# Side-chain choices in a minibinder for elongation factor Ts

Target, elongation factor Ts (possibly a single domain): MIKVNLNDLKKLREATDAGVADCRQALEEANGKMEEAMKILRKKGIEKAAKKSEREVKAGRVFSYVHHTGRLGSLVSLACETDFVAKTEHFQNLGKELALHVASAKPASVEELLDQEYVRDPSKKISELIKETVGVLGENIQVVDFSFKSV

Starting binder, 73 residues: GEFDYWEGMDKAEIELVDENLSPAEKQEILAKAKEYFAKQEELVARNPGNKKLRRQLVRMQGSMVRIMRLAAQ

The predicted pose of the binder on its target:
Amino acid sequence: MIKVNLNDLKKLREATDAGVADCRQALEEANGKMEEAMKILRKKGIEKAAKKSEREVKAGRVFSYVHHTGRLGSLVSLACETDFVAKTEHFQNLGKELALHVASAKPASVEELLDQEYVRDPSKKISELIKETVGVLGENIQVVDFSFKSV
Amino acid sequence: GEFDYWEGMDKAEIELVDENLSPAEKQEILAKAKEYFAKQEELVARNPGNKKLRRQLVRMQGSMVRIMRLAAQ
Repeated sequence: MIKVNLNDLKKLREATDAGVADCRQALEEANGKMEEAMKILRKKGIEKAAKKSEREVKAGRVFSYVHHTGRLGSLVSLACETDFVAKTEHFQNLGKELALHVASAKPASVEELLDQEYVRDPSKKISELIKETVGVLGENIQVVDFSFKSV
Repeated sequence: GEFDYWEGMDKAEIELVDENLSPAEKQEILAKAKEYFAKQEELVARNPGNKKLRRQLVRMQGSMVRIMRLAAQ
């Protein structure tokens, strides 16, 4: 068993915003290799997020996007478990990205949205983008609904 | 120099994960974490152009969510 270097643990937490237990476990599994530990963290965060998908969501925010031309826009209702999470930059950035995505990709349903490729990184789906944020924050996050308009 | 509130919060999360704590001890750690968070918010407000302080606040937001959940267990 490889002992986790405290400096590496700090660096990994700073790069990923992930929790102590997850970062320590990822570094142990990666035998101290930083890039491999980051991949393990992403995968484990997605797996843990799937287990949280049934938790009640009681808080959230509506996010909007309007293209600078004024010809395209969207609204996304994104829910989470607590008001504190709704105020975090992690949640805010996710909501803004989802609004941008909805405006451009125009999914027909939440199910279709979740299955679409993320334009900034086509190797991941929108569902995986959401689960990554759940993995970091430790709270369930759900897209409740969305709309978009264009002229 | 100055005390690094992110390091203080990082240590608080480590304690909650690693130690077998009483409910009272968890609440003491939570209270300290809240104090560190409030102080970091003040630093960011007084230094709006300082990107390092803002990045630290963002990390502390994530840690604070986990700390509150750990302290409630």

The site has two main regions. Binder helix 1 lies along target K10, R13, E14, V20 and R24, a charged surface with a nonpolar spot. Binder helix 3 runs from that surface to a hydrophobic patch formed by target F84, V85 and L137, which helix 2 also reaches.

All structures and binding effects here come from computation, and none is an experimental result. Each design makes one replacement in the baseline, the best design up to that point.

## Around target R13 and V20

What does E13K, in binder helix 1, do?

Prediction: E13K is strongly disfavored by the calculation. Binder E13 forms a salt bridge with target R13, rests against target V20 and hydrogen-bonds to its backbone. With lysine, the binder cannot be placed reliably, plausibly because a positive charge now faces the target's arginine.

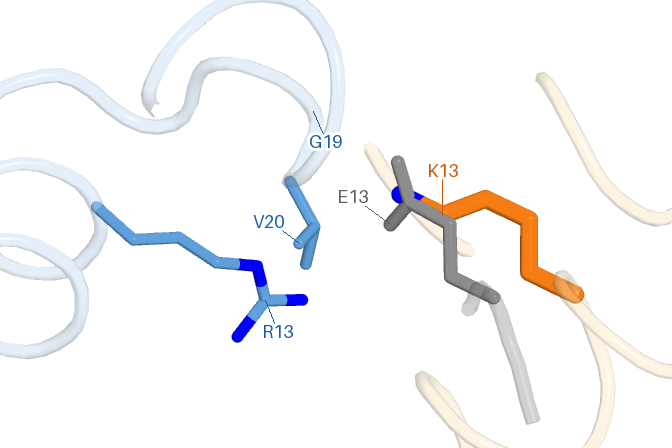
E13K beside target R13, G19 and V20, with the old side chain gray, the new one orange and target residues blue. Dashes in these pictures mark polar contacts in a single prediction; some don't hold up in repeat predictions, and the text doesn't count them.

How does R66Q, in binder helix 3, fare?

Prediction: R66Q brings a large predicted loss. Although binder R66 sits near the like charge of target R13, it lies against target G19 and hydrogen-bonds to the backbones of target D17 and V136. Glutamine removes the charge but leaves no dependable binding geometry, perhaps because it is too short to span those backbone groups.

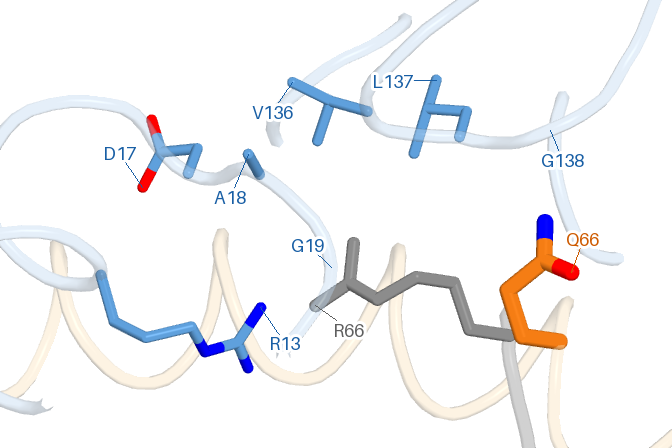
R66Q with target R13, D17, G19 and V136.

What follows from V17Q, in binder helix 1?

Prediction: V17Q is predicted to boost binding and enters the baseline. Binder V17 grazes target V20 and A21, and glutamine grazes only A21. Elsewhere, binder W6 gains contact with target K10, and binder D10 with target R13 and V20. Binder W6 loses its hydrogen bond to target E14, while binder E13 loses its salt bridge and backbone hydrogen bond. The benefit may therefore come from helix 1 settling differently.

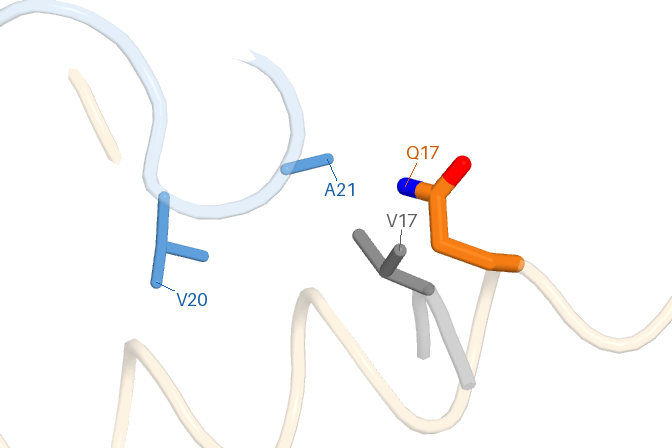
V17Q with target V20 and A21.

## Along binder helix 3

What happens with M64R in the binder?

Prediction: The modelled interface deteriorates sharply. Binder M64 lies against the ring of target F84, a natural partner for a flexible, nonpolar side chain. Arginine gives no trustworthy complex, probably because its charge is costly to bury there.

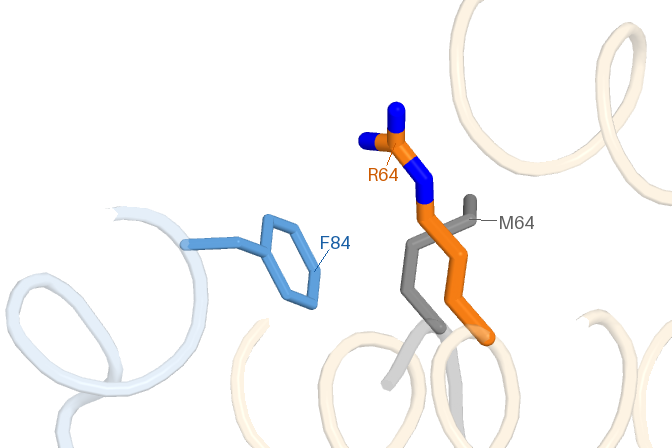
M64R with target F84.

How does the binder respond to R66Y?

Prediction: R66Y is far inferior by the score. In this baseline, binder R66 remains near target R13, touches target G19 and hydrogen-bonds to the backbone of target V136. Tyrosine leaves the binder's placement uncertain. Its rigid ring presumably cannot reproduce arginine's flexible reach and hydrogen bonding.

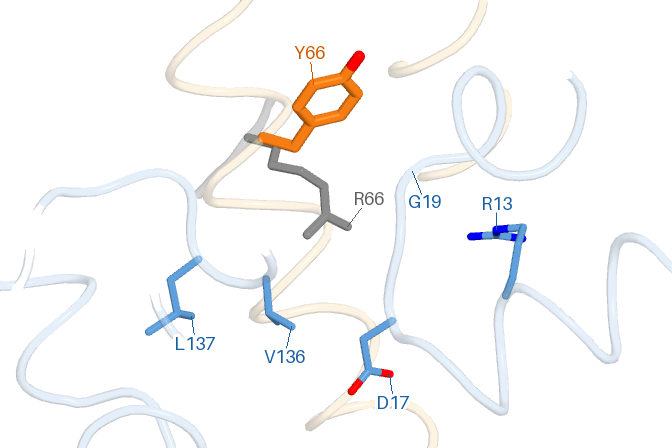
R66Y with target R13, G19 and V136.

What is the effect of V58N in the binder?

Prediction: V58N is predicted to diminish binding. Both side chains touch target E89, and the variant adds a backbone hydrogen bond with target H90. The contacts alone do not explain the loss, though asparagine is generally a poor helix former.

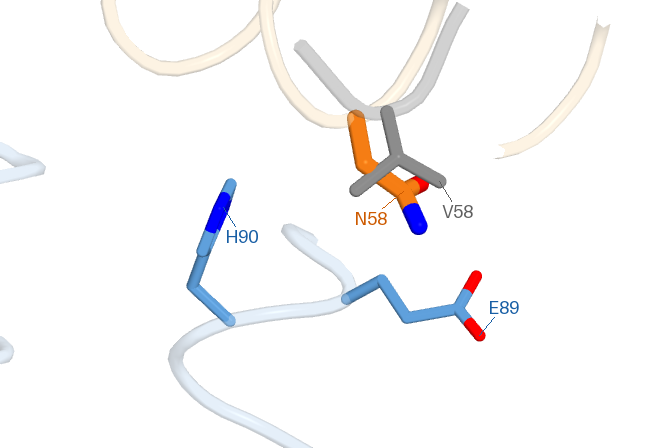
V58N with target E89 and H90.

Where does V65A leave the binder?

Prediction: V65A is disfavored by the calculation. Binder V65 nestles among target F84, V85, L137 and E139, whereas alanine reaches only F84. Binder W6 and D10 also lose packing against target E14 and R13, respectively. The smaller side chain probably leaves the hydrophobic patch underfilled.

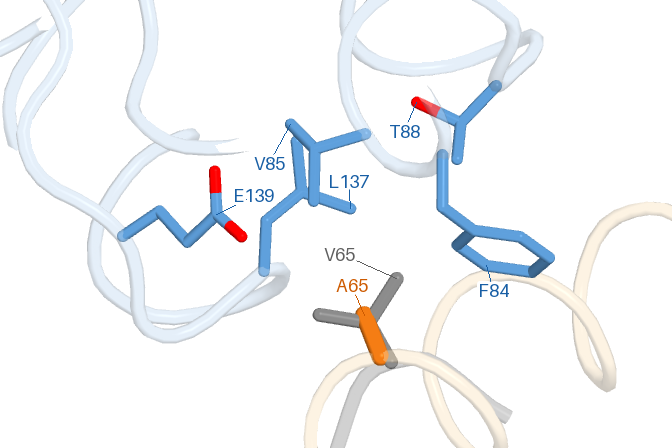
V65A with target F84, V85, L137 and E139.

What comes of S63Q in the binder?

Prediction: S63Q is predicted to diminish binding greatly. Binder S63 hydrogen-bonds to target R13. Glutamine can also accept hydrogen bonds, yet no reliable arrangement emerges, suggesting that there is little room for a longer side chain.

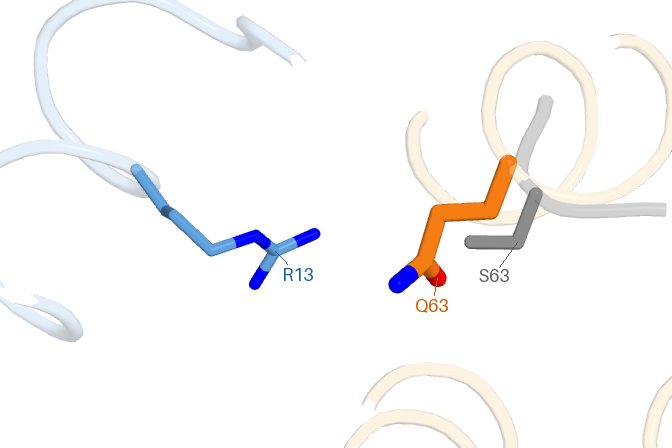
S63Q with target R13.

And S63N, at the same binder position?

Prediction: S63N is inferior by the score, though less severely than S63Q. Asparagine keeps the hydrogen bond to target R13, but that arginine loses packing with binder D10 and R59 while gaining it with binder W6. Both replacements fit the idea that added bulk disturbs the surroundings of target R13.

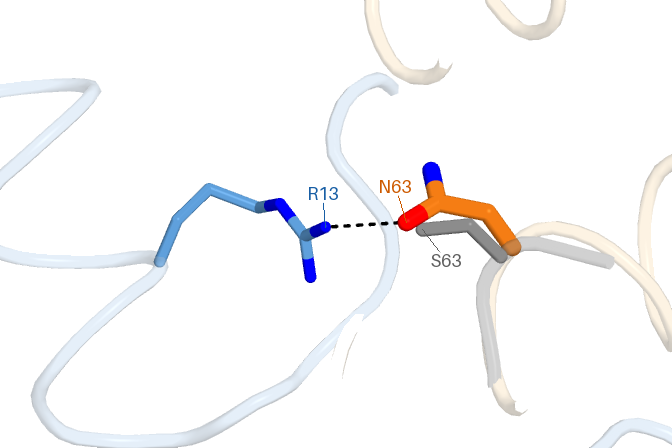
S63N with target R13.

## Charged positions on binder helices 1 and 3

How does D10Y, in binder helix 1, compare with the baseline?

Prediction: D10Y produces a large predicted loss. Binder D10 forms a salt bridge with target R13 and fits against both it and target V20. Tyrosine removes the charge and adds a bulky ring, and either change could explain why the binder finds no convincing position.

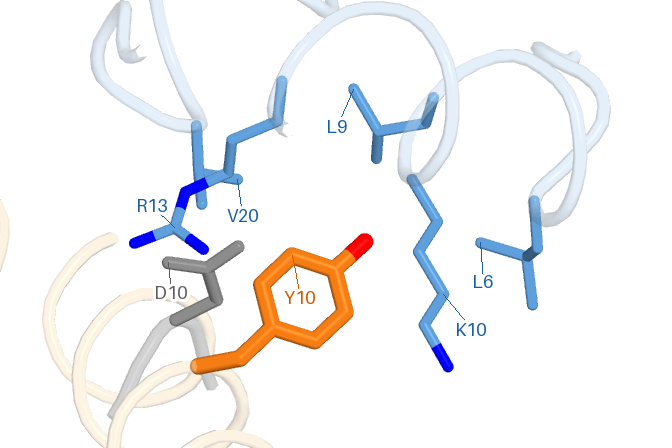
D10Y with target K10, R13 and V20.

What about D10I in the binder?

Prediction: D10I is also heavily disfavored by the calculation. Isoleucine might suit target V20, but it cannot replace the salt bridge to target R13, and the complex is again poorly defined. Together, the two replacements suggest a need for a short, negatively charged side chain.

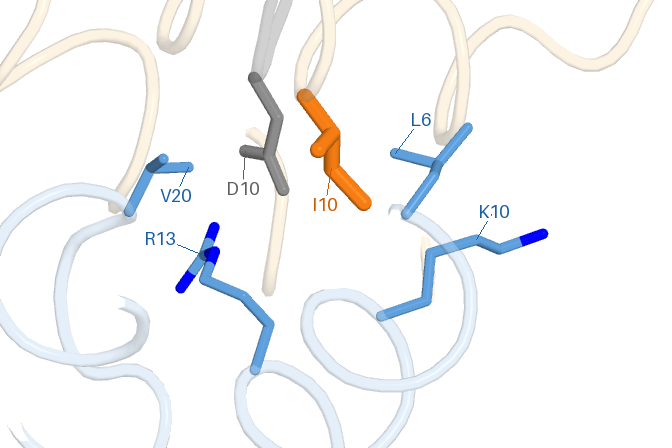
D10I with target L6, K10, R13 and V20.

What does R54N, in binder helix 3, do?

Prediction: R54N leaves predicted binding about the same and is not carried forward. Binder R54 forms a salt bridge with target E89, while asparagine has no lasting target contact. That bridge apparently contributes little, as is common when water competes for both charges.

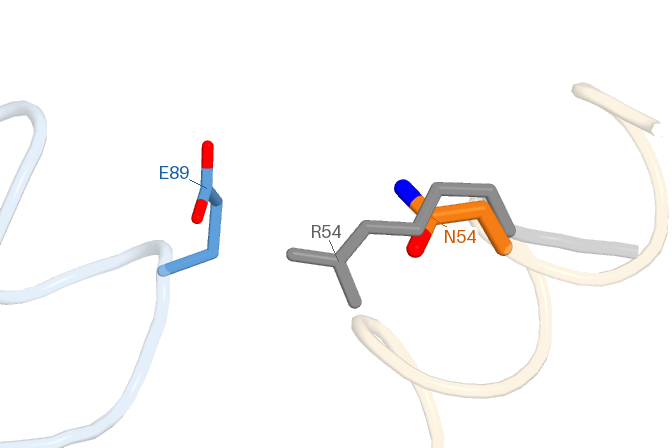
R54N with target E89.

How does R66M fare in the same binder helix?

Prediction: The modelled interface deteriorates badly, and the binder has no assured placement. Methionine is long and flexible and might cover target G19, but it cannot donate arginine's hydrogen bond to the backbone of target V136. Alongside glutamine and tyrosine, it suggests that this position needs arginine's combination of reach and hydrogen-bond donors.

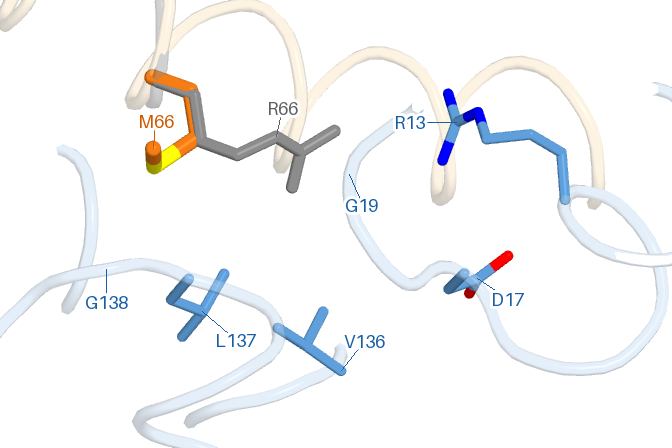
R66M, laid onto the earlier design's pose, with target R13, G19 and V136.

## Binder helix 1 and target V20 to R24

What is the effect of I14L in the binder?

Prediction: I14L is favored by the calculation and joins V17Q in the baseline. Binder I14 touches target V20, A21 and R24, while leucine keeps only V20 and A21. No added contact explains the gain. Leucine may fit this nonpolar spot more comfortably, or help through its greater preference for helices.

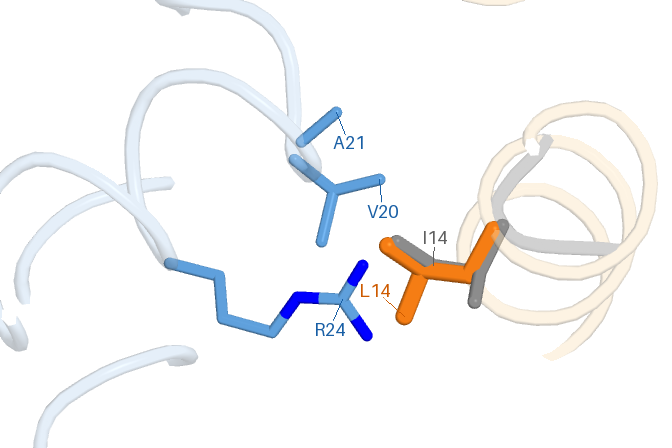
I14L with target V20, A21 and R24.

What happens with E15R in the binder?

Prediction: The modelled interface improves, and E15R is carried forward. Neither side chain makes a persistent target contact. Elsewhere, binder D18 regains the salt bridge to target R24 seen in the starting design, binder V58 meets target H90, and binder R59 meets target D17. The effect seems indirect, perhaps arising from a changed charge balance along helix 1.

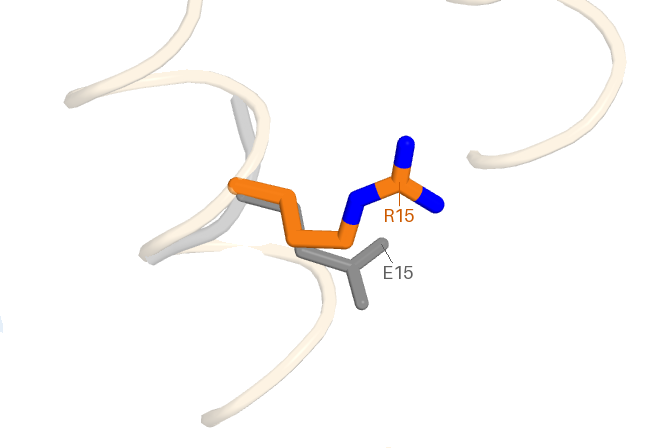
E15R, with no target residue close enough to be drawn.

How does the binder respond to E13I?

Prediction: E13I is far inferior by the score. In this baseline, binder E13 simply rests against target V20, yet nonpolar isoleucine yields no dependable complex. That contact does not explain so large a loss. Since lysine also fares badly, the negative charge may matter near target R13 even without a steady salt bridge.

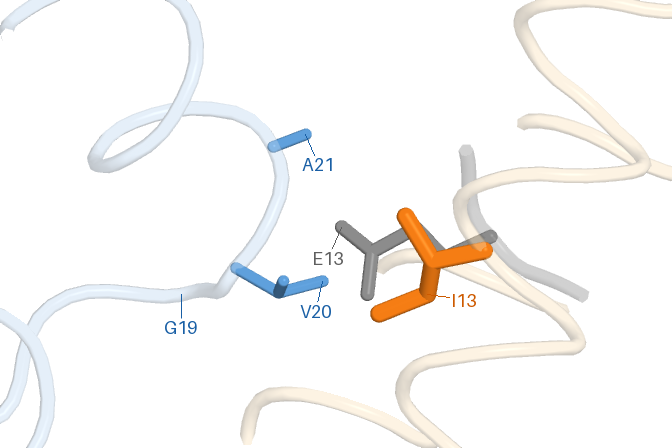
E13I with target G19, V20 and A21.

## Target F84 and the acidic E14 and D17

What follows from F37Y, in binder helix 2?

Prediction: F37Y brings a predicted loss. Both rings lie against target F84, but the salt bridge between binder R54 and target E89 disappears. Given the neutral result of R54N, that bridge is unlikely to be the whole cause. The added hydroxyl may be poorly accommodated in nonpolar surroundings.

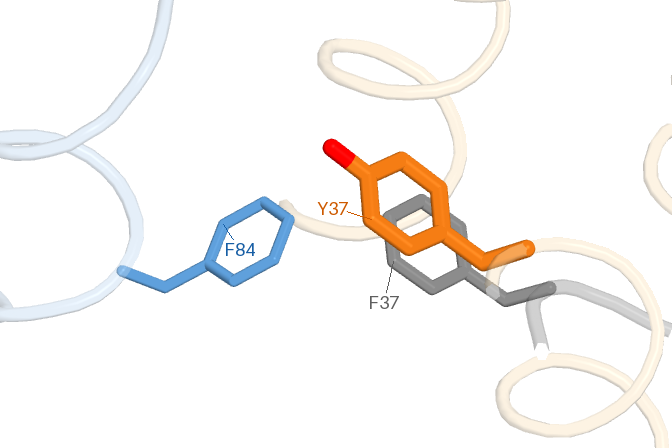
F37Y with target F84.

Where does R55L, in binder helix 3, leave the design?

Prediction: R55L is predicted to diminish binding sharply. Binder R55 forms a salt bridge with target D17 and hydrogen-bonds to the backbone of target E14, whereas leucine holds no stable contact. Binder D10 and R59 also lose packing against target R13, and binder R54 loses its bridge to target E89. The replaced arginine probably anchors this end of helix 3.

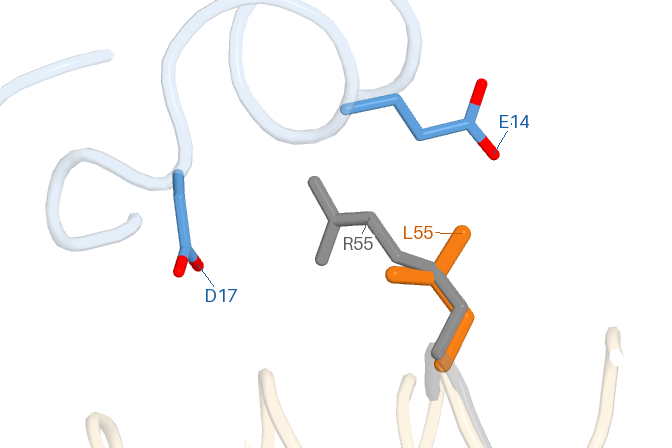
R55L with target E14 and D17.

## The whole interface

The best design carries I14L, E15R and V17Q. It is far superior to the start by the score, and its interface is modelled with confidence.

Final binder: GEFDYWEGMDKAELRLQDENLSPAEKQEILAKAKEYFAKQEELVARNPGNKKLRRQLVRMQGSMVRIMRLAAQ

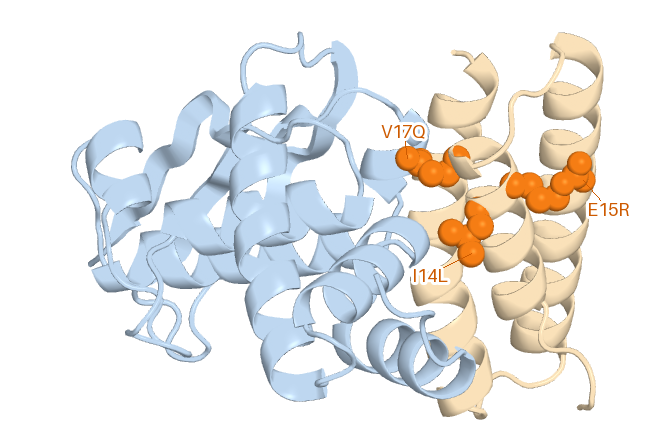
The final complex, with the target pale blue, the binder pale orange and side chains that differ from the start as orange spheres.

Around target R13, the predictions favor acidic residues at binder positions 10 and 13 and a small hydrogen-bonding serine at 63. They favor arginine at binder position 55, reaching target E14 and D17, and at 66, reaching the backbone of target V136. Around target F84, they favor nonpolar side chains: binder F37, M64 and V65. On binder helix 1, leucine at 14 and glutamine at 17 are preferred beside target V20 and A21, along with arginine at 15, away from direct contact. Valine is preferred to asparagine at binder position 58, while 54 tolerates the loss of its salt bridge.

The predictions argue against removing the binder's charges at 10, 13, 55 or 66, enlarging its side chain at 63, shrinking the one at 65, or bringing charge or added polarity against target F84.